User: The target is a pre-rRNA processing protein from Lotharella.

Target sequence: MVALFDNSVKLHILLDSSFLYYIVKNKINFFEIFNQFFNKNYILYVTECIIKEISNLKSHNKILIRFINNSTIKKLKCFHIQSYADRCITNKIKSTNLFTLATQDKLLIKTVIKFTRVISFKKKKIVVI

Starting nanobody: EVQLVESGGGLVQPGGSLRLSCTTSTSLSSLVETGWYRQAPGKQRELVASIVIIDVIDYADSMKGRFTISRDNARNTVFLEMNNLTTEDTAVYYCNAVLNIYRNIFKQYWGQGTQVTVSS

Predicted structure:
Amino acid sequence: MVALFDNSVKLHILLDSSFLYYIVKNKINFFEIFNQFFNKNYILYVTECIIKEISNLKSHNKILIRFINNSTIKKLKCFHIQSYADRCITNKIKSTNLFTLATQDKLLIKTVIKFTRVISFKKKKIVVI
Amino acid sequence: EVQLVESGGGLVQPGGSLRLSCTTSTSLSSLVETGWYRQAPGKQRELVASIVIIDVIDYADSMKGRFTISRDNARNTVFLEMNNLTTEDTAVYYCNAVLNIYRNIFKQYWGQGTQVTVSS
Repeated sequence: MVALFDNSVKLHILLDSSFLYYIVKNKINFFEIFNQFFNKNYILYVTECIIKEISNLKSHNKILIRFINNSTIKKLKCFHIQSYADRCITNKIKSTNLFTLATQDKLLIKTVIKFTRVISFKKKKIVVI
Repeated sequence: EVQLVESGGGLVQPGGSLRLSCTTSTSLSSLVETGWYRQAPGKQRELVASIVIIDVIDYADSMKGRFTISRDNARNTVFLEMNNLTTEDTAVYYCNAVLNIYRNIFKQYWGQGTQVTVSS
């Protein structure tokens, strides 16, 4: 089987709240899994909208905030006062042609699948759609 | 097909500066990432600096503070400003560009390289 990604090409991976929550809830050894799967050749991003969304969660936010504050995850300014994180993500995917999306949100997948590939966890394993 | 043409390499003394240029045959706005790699004798090709279409810049740790990547979209040109050069910076420097073919299936393009030699 041919590899899904060219290991010599750096991936720019945008993370949403559902993906981050899944990692924490399931105690996924995320960096080990991603480093092995993508040969360490990737950069992770979260938007301001996602940070605000997670900050408003009542439970789990300490662990999620600590995970996001890892120095290897880049924080993107949104340059708008939009409160809808899914719309912000969709707009960045469509306008830049840059980001692969990591999400567990089936509706968001349906929205973006025409424009980009999607990374999800299924039974604690990476799947790429 | 994207063609990349580097210029600006040459011989420089330690402590000196060089500016590399890379002109692309297509609009920089159609490329998701552009950048510079280098390969020194006996070593593997390594990232120097890259800049994505959203202006996020990635520098290799050893280049921080000495090298600056920038671009001029009107001229389809990517620059590498190299300051305070040492003999360890002697290498062939390659321009690199990344194009999104379809749904984040990417293709890389490379220039032929420009030699930078730092010698007393």

All structures and changes in binding discussed here come from computation, not measurement.

With each chain numbered sequentially, how does a candidate with R103M and F106W in the binder's CDR3 fare?

Model: The pair is computed to be strongly unfavorable. Originally, binder Arg103 hydrogen-bonds to the target backbone at Ile113, Thr116 and Ile129, while Phe106 rests against target Val9 and Leu11. The candidate has no reliable binding pose. Methionine cannot replace those hydrogen bonds, though tryptophan's bulk may also matter. The starting design remains the baseline.

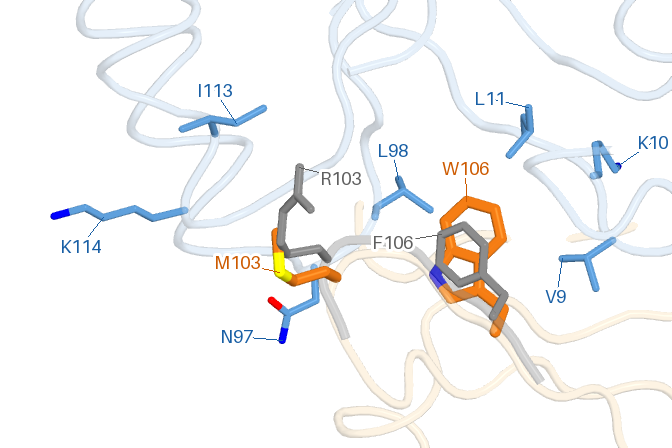
R103M and F106W near target Val9, Leu11 and Ile113, with old side chains gray, new ones orange and target residues blue. Each close-up shows one of several predicted models, with close polar atoms joined by dashes; the discussion ignores those that don't recur across predictions.

User: What about V56M in CDR2?

Model: It is computed to be neutral and is not kept. Valine touches target Lys74, and the longer methionine also reaches Ile43 and Tyr45, but the wider contact brings no predicted benefit.

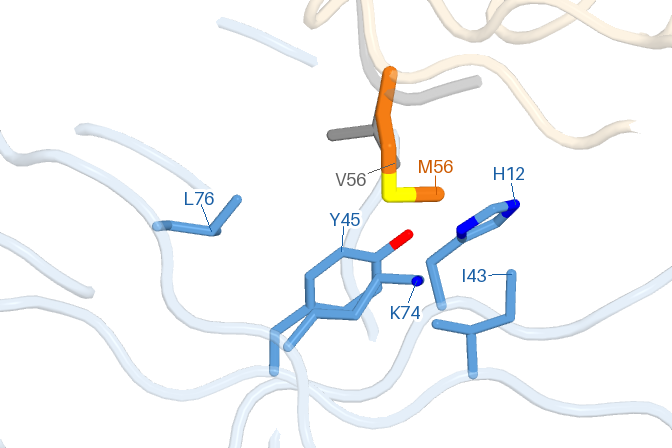
V56M beside target Ile43, Tyr45 and Lys74.

User: And S50K and I54W in CDR2, with N104S in CDR3?

Model: Together they are computed to be highly unfavorable, with no dependable placement on the target. In the baseline, Ser50 hydrogen-bonds to target Lys10, Ile54 nestles against Thr96, Leu98 and Phe99, and Asn104 bonds to Thr100, Thr116 and the Phe99 backbone. Charge repulsion, crowding and lost reach are all plausible, but cannot be separated.

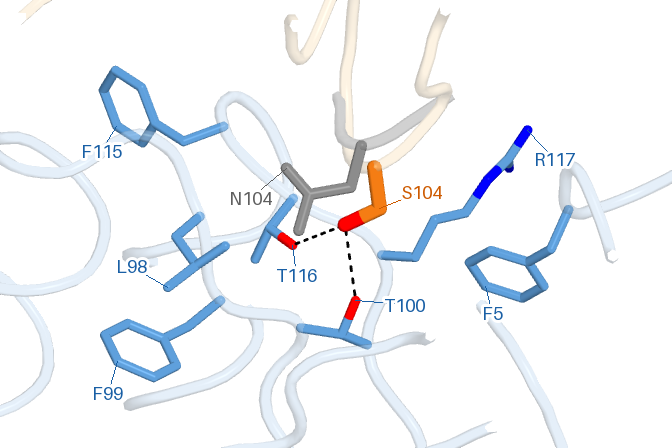
N104S among target Phe99, Thr100 and Thr116.

User: How do V56I and I57L do alongside V98Y in CDR3?

Model: This candidate is computed to be very unfavorable, and its pose is uncertain. Beforehand, binder Val56 touches target Lys74, Ile57 has no lasting contact, and binder Val98 only grazes target Val9. These sparse contacts do not explain the loss, although tyrosine may be too large for its surroundings.

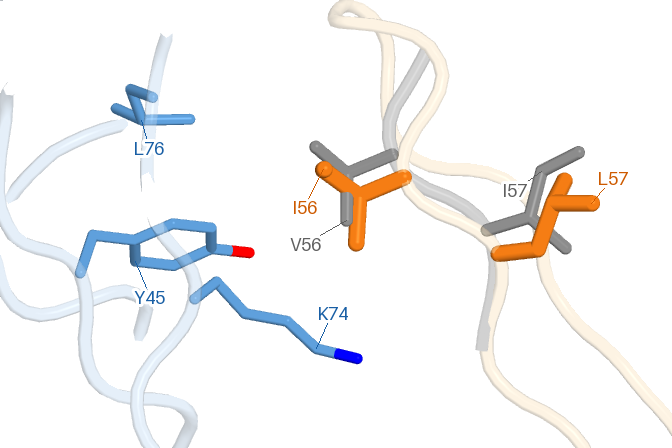
V56I and I57L near target Tyr45, Lys74 and Leu76.

User: What does Y102L in CDR3 do?

Model: It is computed to be favorable and joins the baseline. Neither tyrosine nor leucine keeps steady contact with the target. Nearby, binder Asn100 gains a backbone hydrogen bond to target Asn97, while binder Asn104 gains contact with target Arg117 and loses its bond to the Phe99 backbone. The benefit may come indirectly, from how the loop settles.

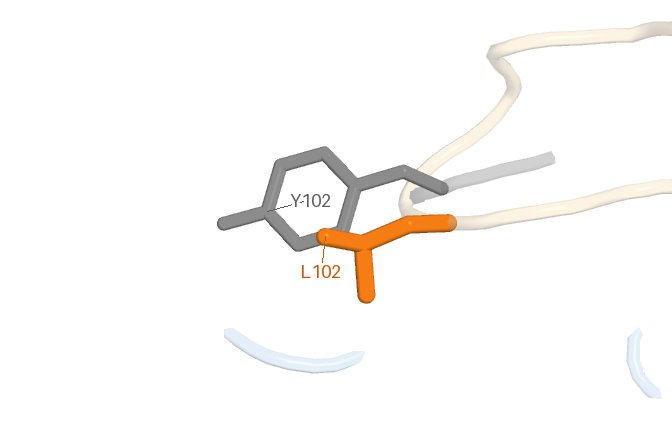
Y102L on the binder, with no target residue close enough to show.

User: How about V32N in CDR1 with I54M?

Model: That combination is computed to be unfavorable. Binder Val32 lies against target Leu98, whereas asparagine hydrogen-bonds to the backbone of Thr96 and Asn97. Binder Ile54 touches target Leu76, Thr96, Leu98 and Phe99, and methionine holds none of these. The new polar bonds apparently do not repay the lost hydrophobic packing.

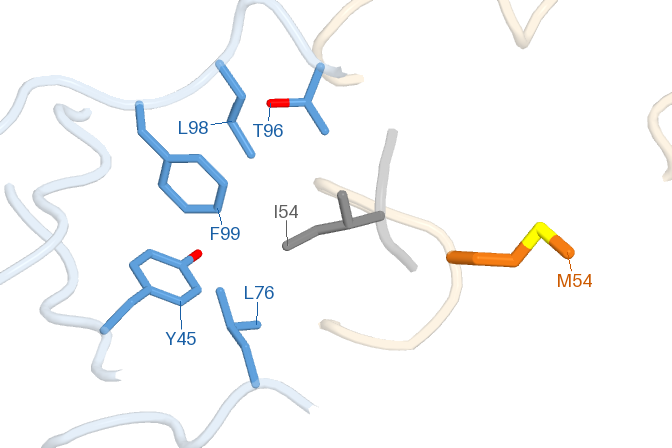
I54M with target Leu76, Thr96, Leu98 and Phe99.

User: And I54L alone?

Model: This mutation is computed to be unfavorable too. Leucine retains target Thr96 and Phe99 but loses Leu76 and Leu98. In CDR3, the contact changes that came with Y102L reverse, and Arg103 stops packing against target Ile113. With these neighbors, the branching of the side chain seems to matter.

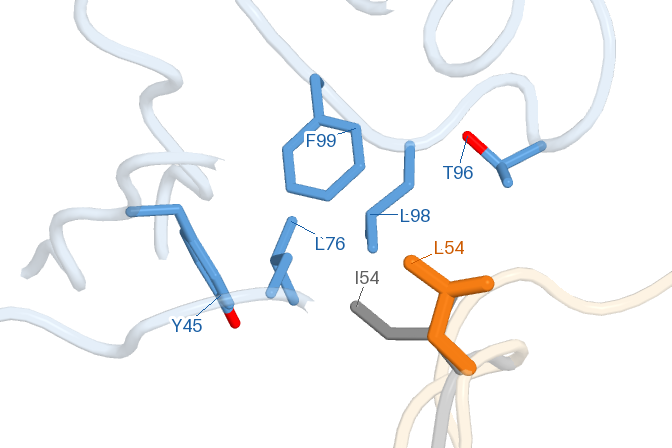
I54L beside target Leu76, Thr96, Leu98 and Phe99.

User: What happens with E33R in CDR1, plus N100Y and F106Y?

Model: The set is computed to be strongly unfavorable, and no convincing complex emerges. Baseline Glu33 forms a salt bridge with target Lys10 and a hydrogen bond to His12, so arginine could turn attraction into repulsion. The tyrosines may also disturb Asn100's bonds to target Asn97 and Phe106's nonpolar contact with target Val9 and Leu11.

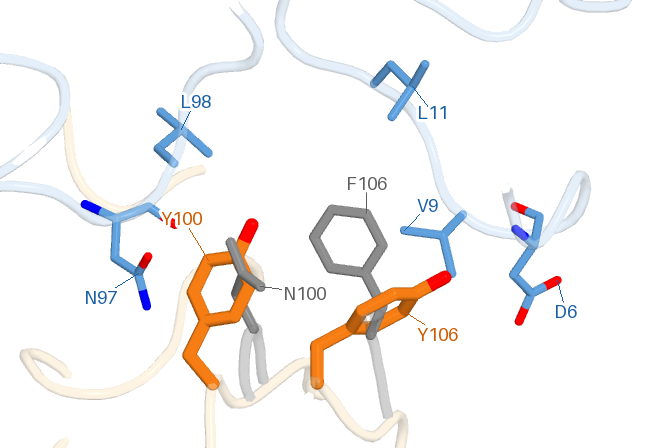
F106Y and N100Y laid onto the earlier design's pose, near target Val9, Leu11 and Asn97.

User: What of V98W, R103Y and F106Y, all in CDR3?

Model: They are computed to be unfavorable by a wide margin, leaving the pose unresolved. Binder Val98 only brushes target Val9, but Arg103 bonds to the target backbone and lies along Ile113 through Arg117. Tyrosine is unlikely to reproduce that network. Bulk at 98, or a hydroxyl at 106 facing target Val9 and Leu11, could add to the cost.

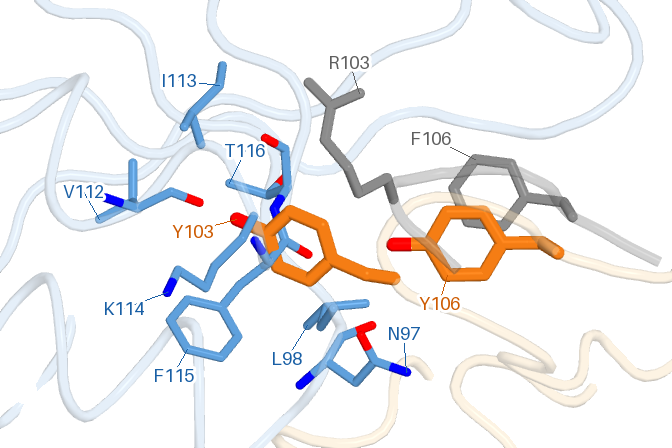
R103Y and F106Y laid onto the earlier design's pose, with target Ile113, Lys114 and Thr116.

User: How does T34M in CDR1 fare?

Model: It is computed to be unfavorable. Neither side chain steadily touches the target, yet binder Ile53 loses contact with target Leu98, Asn100 its backbone bond to target Asn97, and Asn104 its contact with target Arg117. The larger residue may shift the loops from within.

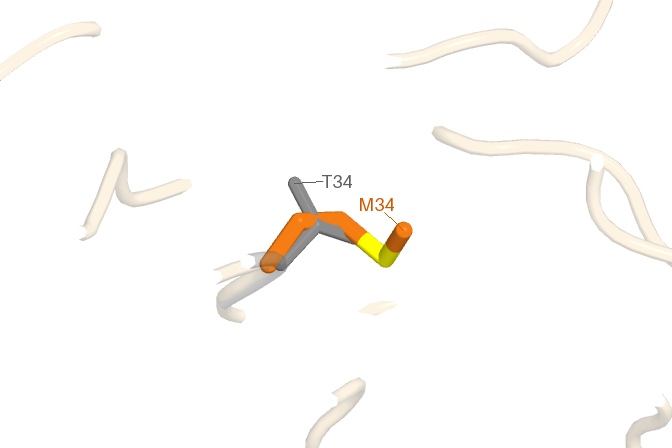
T34M, with no target residue near enough to draw.

User: And V52T, I54L and V56I together in CDR2?

Model: This trio is computed to be favorable, and all three mutations enter the baseline. Binder Thr52 keeps valine's contact with target Leu98 but not His12. Leu54 touches target Thr96, Leu98 and Phe99, giving up Leu76, and Ile56 stays against target Tyr45 and Lys74. Binder Ile53 loses target Leu98. These contacts do not explain the gain, but since I54L alone is unfavorable, its partners seem to accommodate or outweigh it.

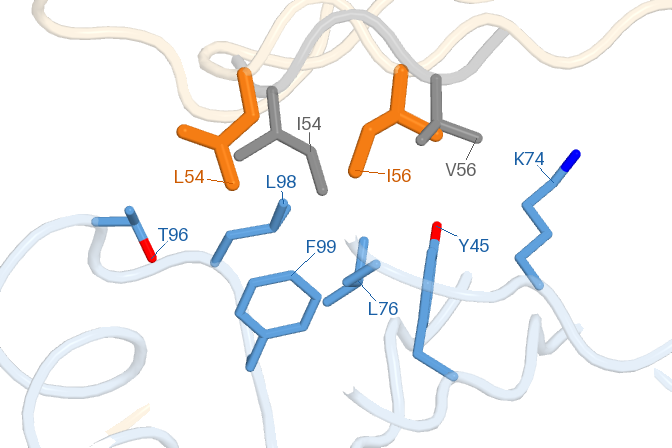
I54L and V56I with target Tyr45, Lys74, Leu98 and Phe99.

User: What does I57L do by itself?

Model: Its computed effect is about neutral, so Ile57 stays. Either residue just skims target Lys74, though binder Arg103 loses its bond to the target's Thr116 backbone. With V56I and I57L both tolerated here, V98Y becomes the likelier culprit in their earlier combination.

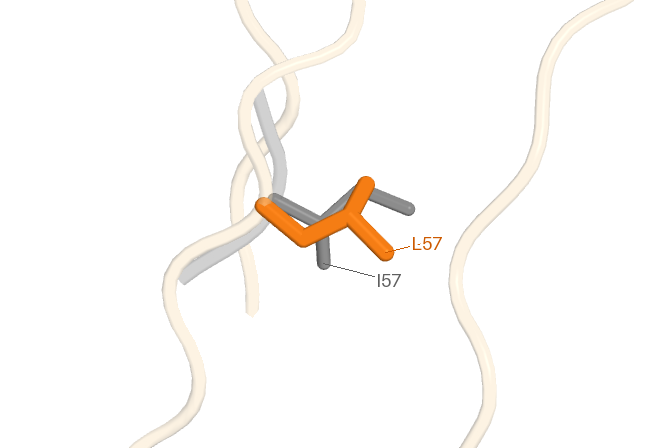
I57L, with no target residue close enough to include.

User: What about T52P?

Model: Proline is computed to be severely unfavorable, yielding no trustworthy pose. Binder Thr52 sits against target Leu98, as valine does earlier. Both are small and beta-branched, whereas proline restricts the backbone and removes its amide hydrogen, which probably distorts CDR2.

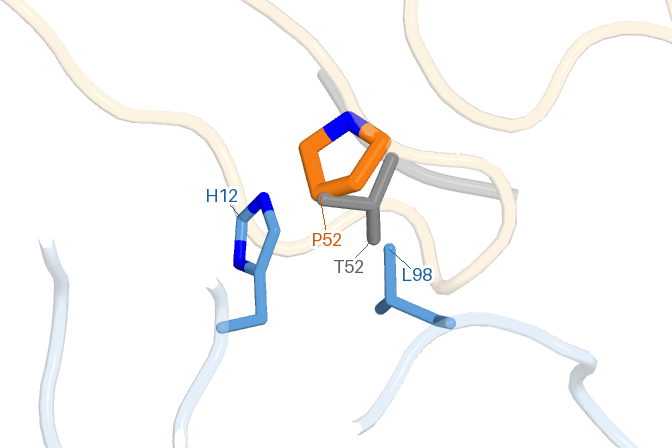
T52P near target His12 and Leu98.

User: How do I53V in CDR2 and I101Y in CDR3 fare?

Model: The pair is computed to be favorable and is carried into the baseline. Binder Ile53 scarcely reaches target Thr96, valine has no persistent contact, and position 101 has none before or after. The contacts offer no explanation, and neither mutation can take sole credit.

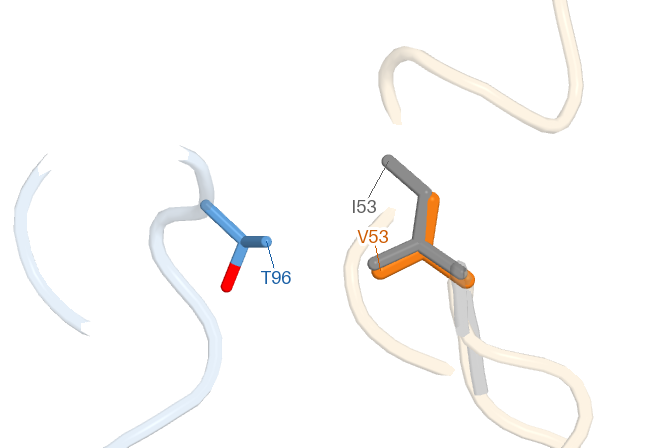
I53V near target Thr96.

User: And K107R in CDR3?

Model: Computed binding is essentially unchanged, so Lys107 remains. The swap preserves the positive charge, and neither residue consistently engages the target.

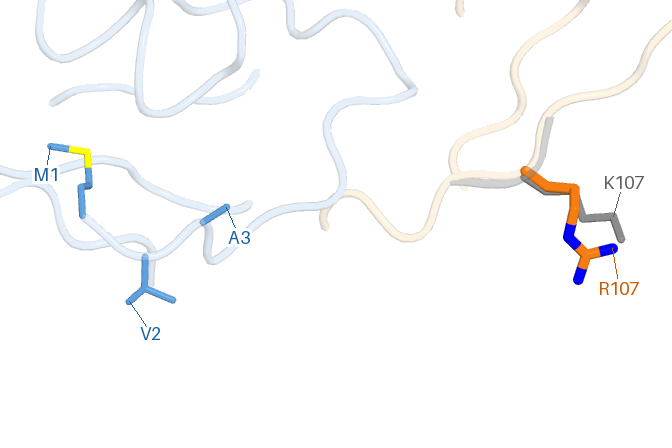
K107R with target Met1, Val2 and Ala3.

User: What comes of R103Q with I105G in the same loop?

Model: This candidate is computed to be unfavorable. Glutamine loses arginine's bonds to the target backbone and only brushes Ile113, Lys114 and Arg117. Binder Asn104 also lets go of target Thr100 and Arg117. Position 105 has no steady contact either way, but glycine could contribute by loosening the loop.

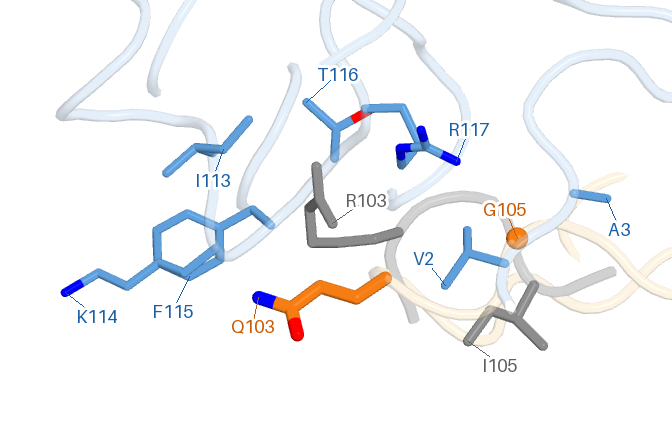
R103Q and I105G near target Ile113, Lys114 and Arg117.

User: How about D58E in CDR2, with N104T and K107Y?

Model: These are computed to be strongly unfavorable. Binder Glu58 still touches target Ile43, but its salt bridge moves from Lys10 to Lys74. Thr104 keeps target Arg117 but lacks asparagine's hydrogen bond to Thr100, and position 107 stays disengaged. Binder Arg103 loses its packing with target Ile113 and its bond to Thr116, though it also escapes the like charge of Arg117. The reach of these polar side chains may matter, but no mutation is isolated.

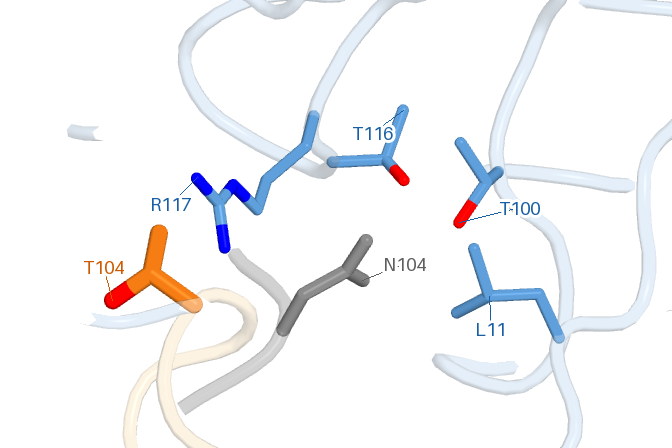
N104T among target Thr100, Thr116 and Arg117.

User: Which design is best overall?

Model: The baseline carrying V52T, I53V, I54L, V56I, I101Y and Y102L is computed to be far more favorable than the start, with a confidently predicted interface.

Its sequence: EVQLVESGGGLVQPGGSLRLSCTTSTSLSSLVETGWYRQAPGKQRELVASITVLDIIDYADSMKGRFTISRDNARNTVFLEMNNLTTEDTAVYYCNAVLNYLRNIFKQYWGQGTQVTVSS

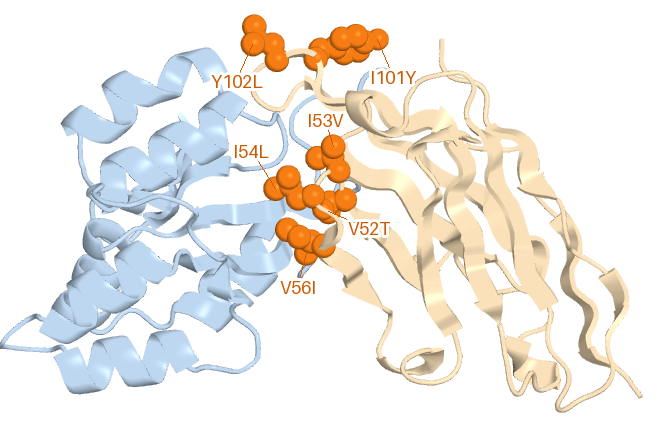
The whole final complex, with the target pale blue, the binder pale orange and side chains that differ from the start as orange spheres.

User: What does this target want from a binder?

Model: The predictions favor acidic Glu33 and Asp58, with small polar Ser50, around target Lys10. In CDR3 they favor Arg103 bonding to the target backbone, Asn100 and Asn104 bonding to target Asn97 and Thr100, and Phe106 covering target Val9 and Leu11. Most of this evidence comes from combined mutations, and Gln108, which bonds to target Ser8, is untested.

Around target Leu98 and Phe99, they favor modestly sized side chains such as binder Val32, Thr52 and Leu54, with aliphatic Ile56 against target Tyr45 and Lys74. Leu54 is favored only together with Thr52 and Ile56.

They argue against proline at binder position 52, methionine at 34, and combinations that put large aromatics at 98 or replace the polar anchors. The predicted gains come from keeping those anchors while adjusting CDR2 packing and loop residues that have little direct contact with the target.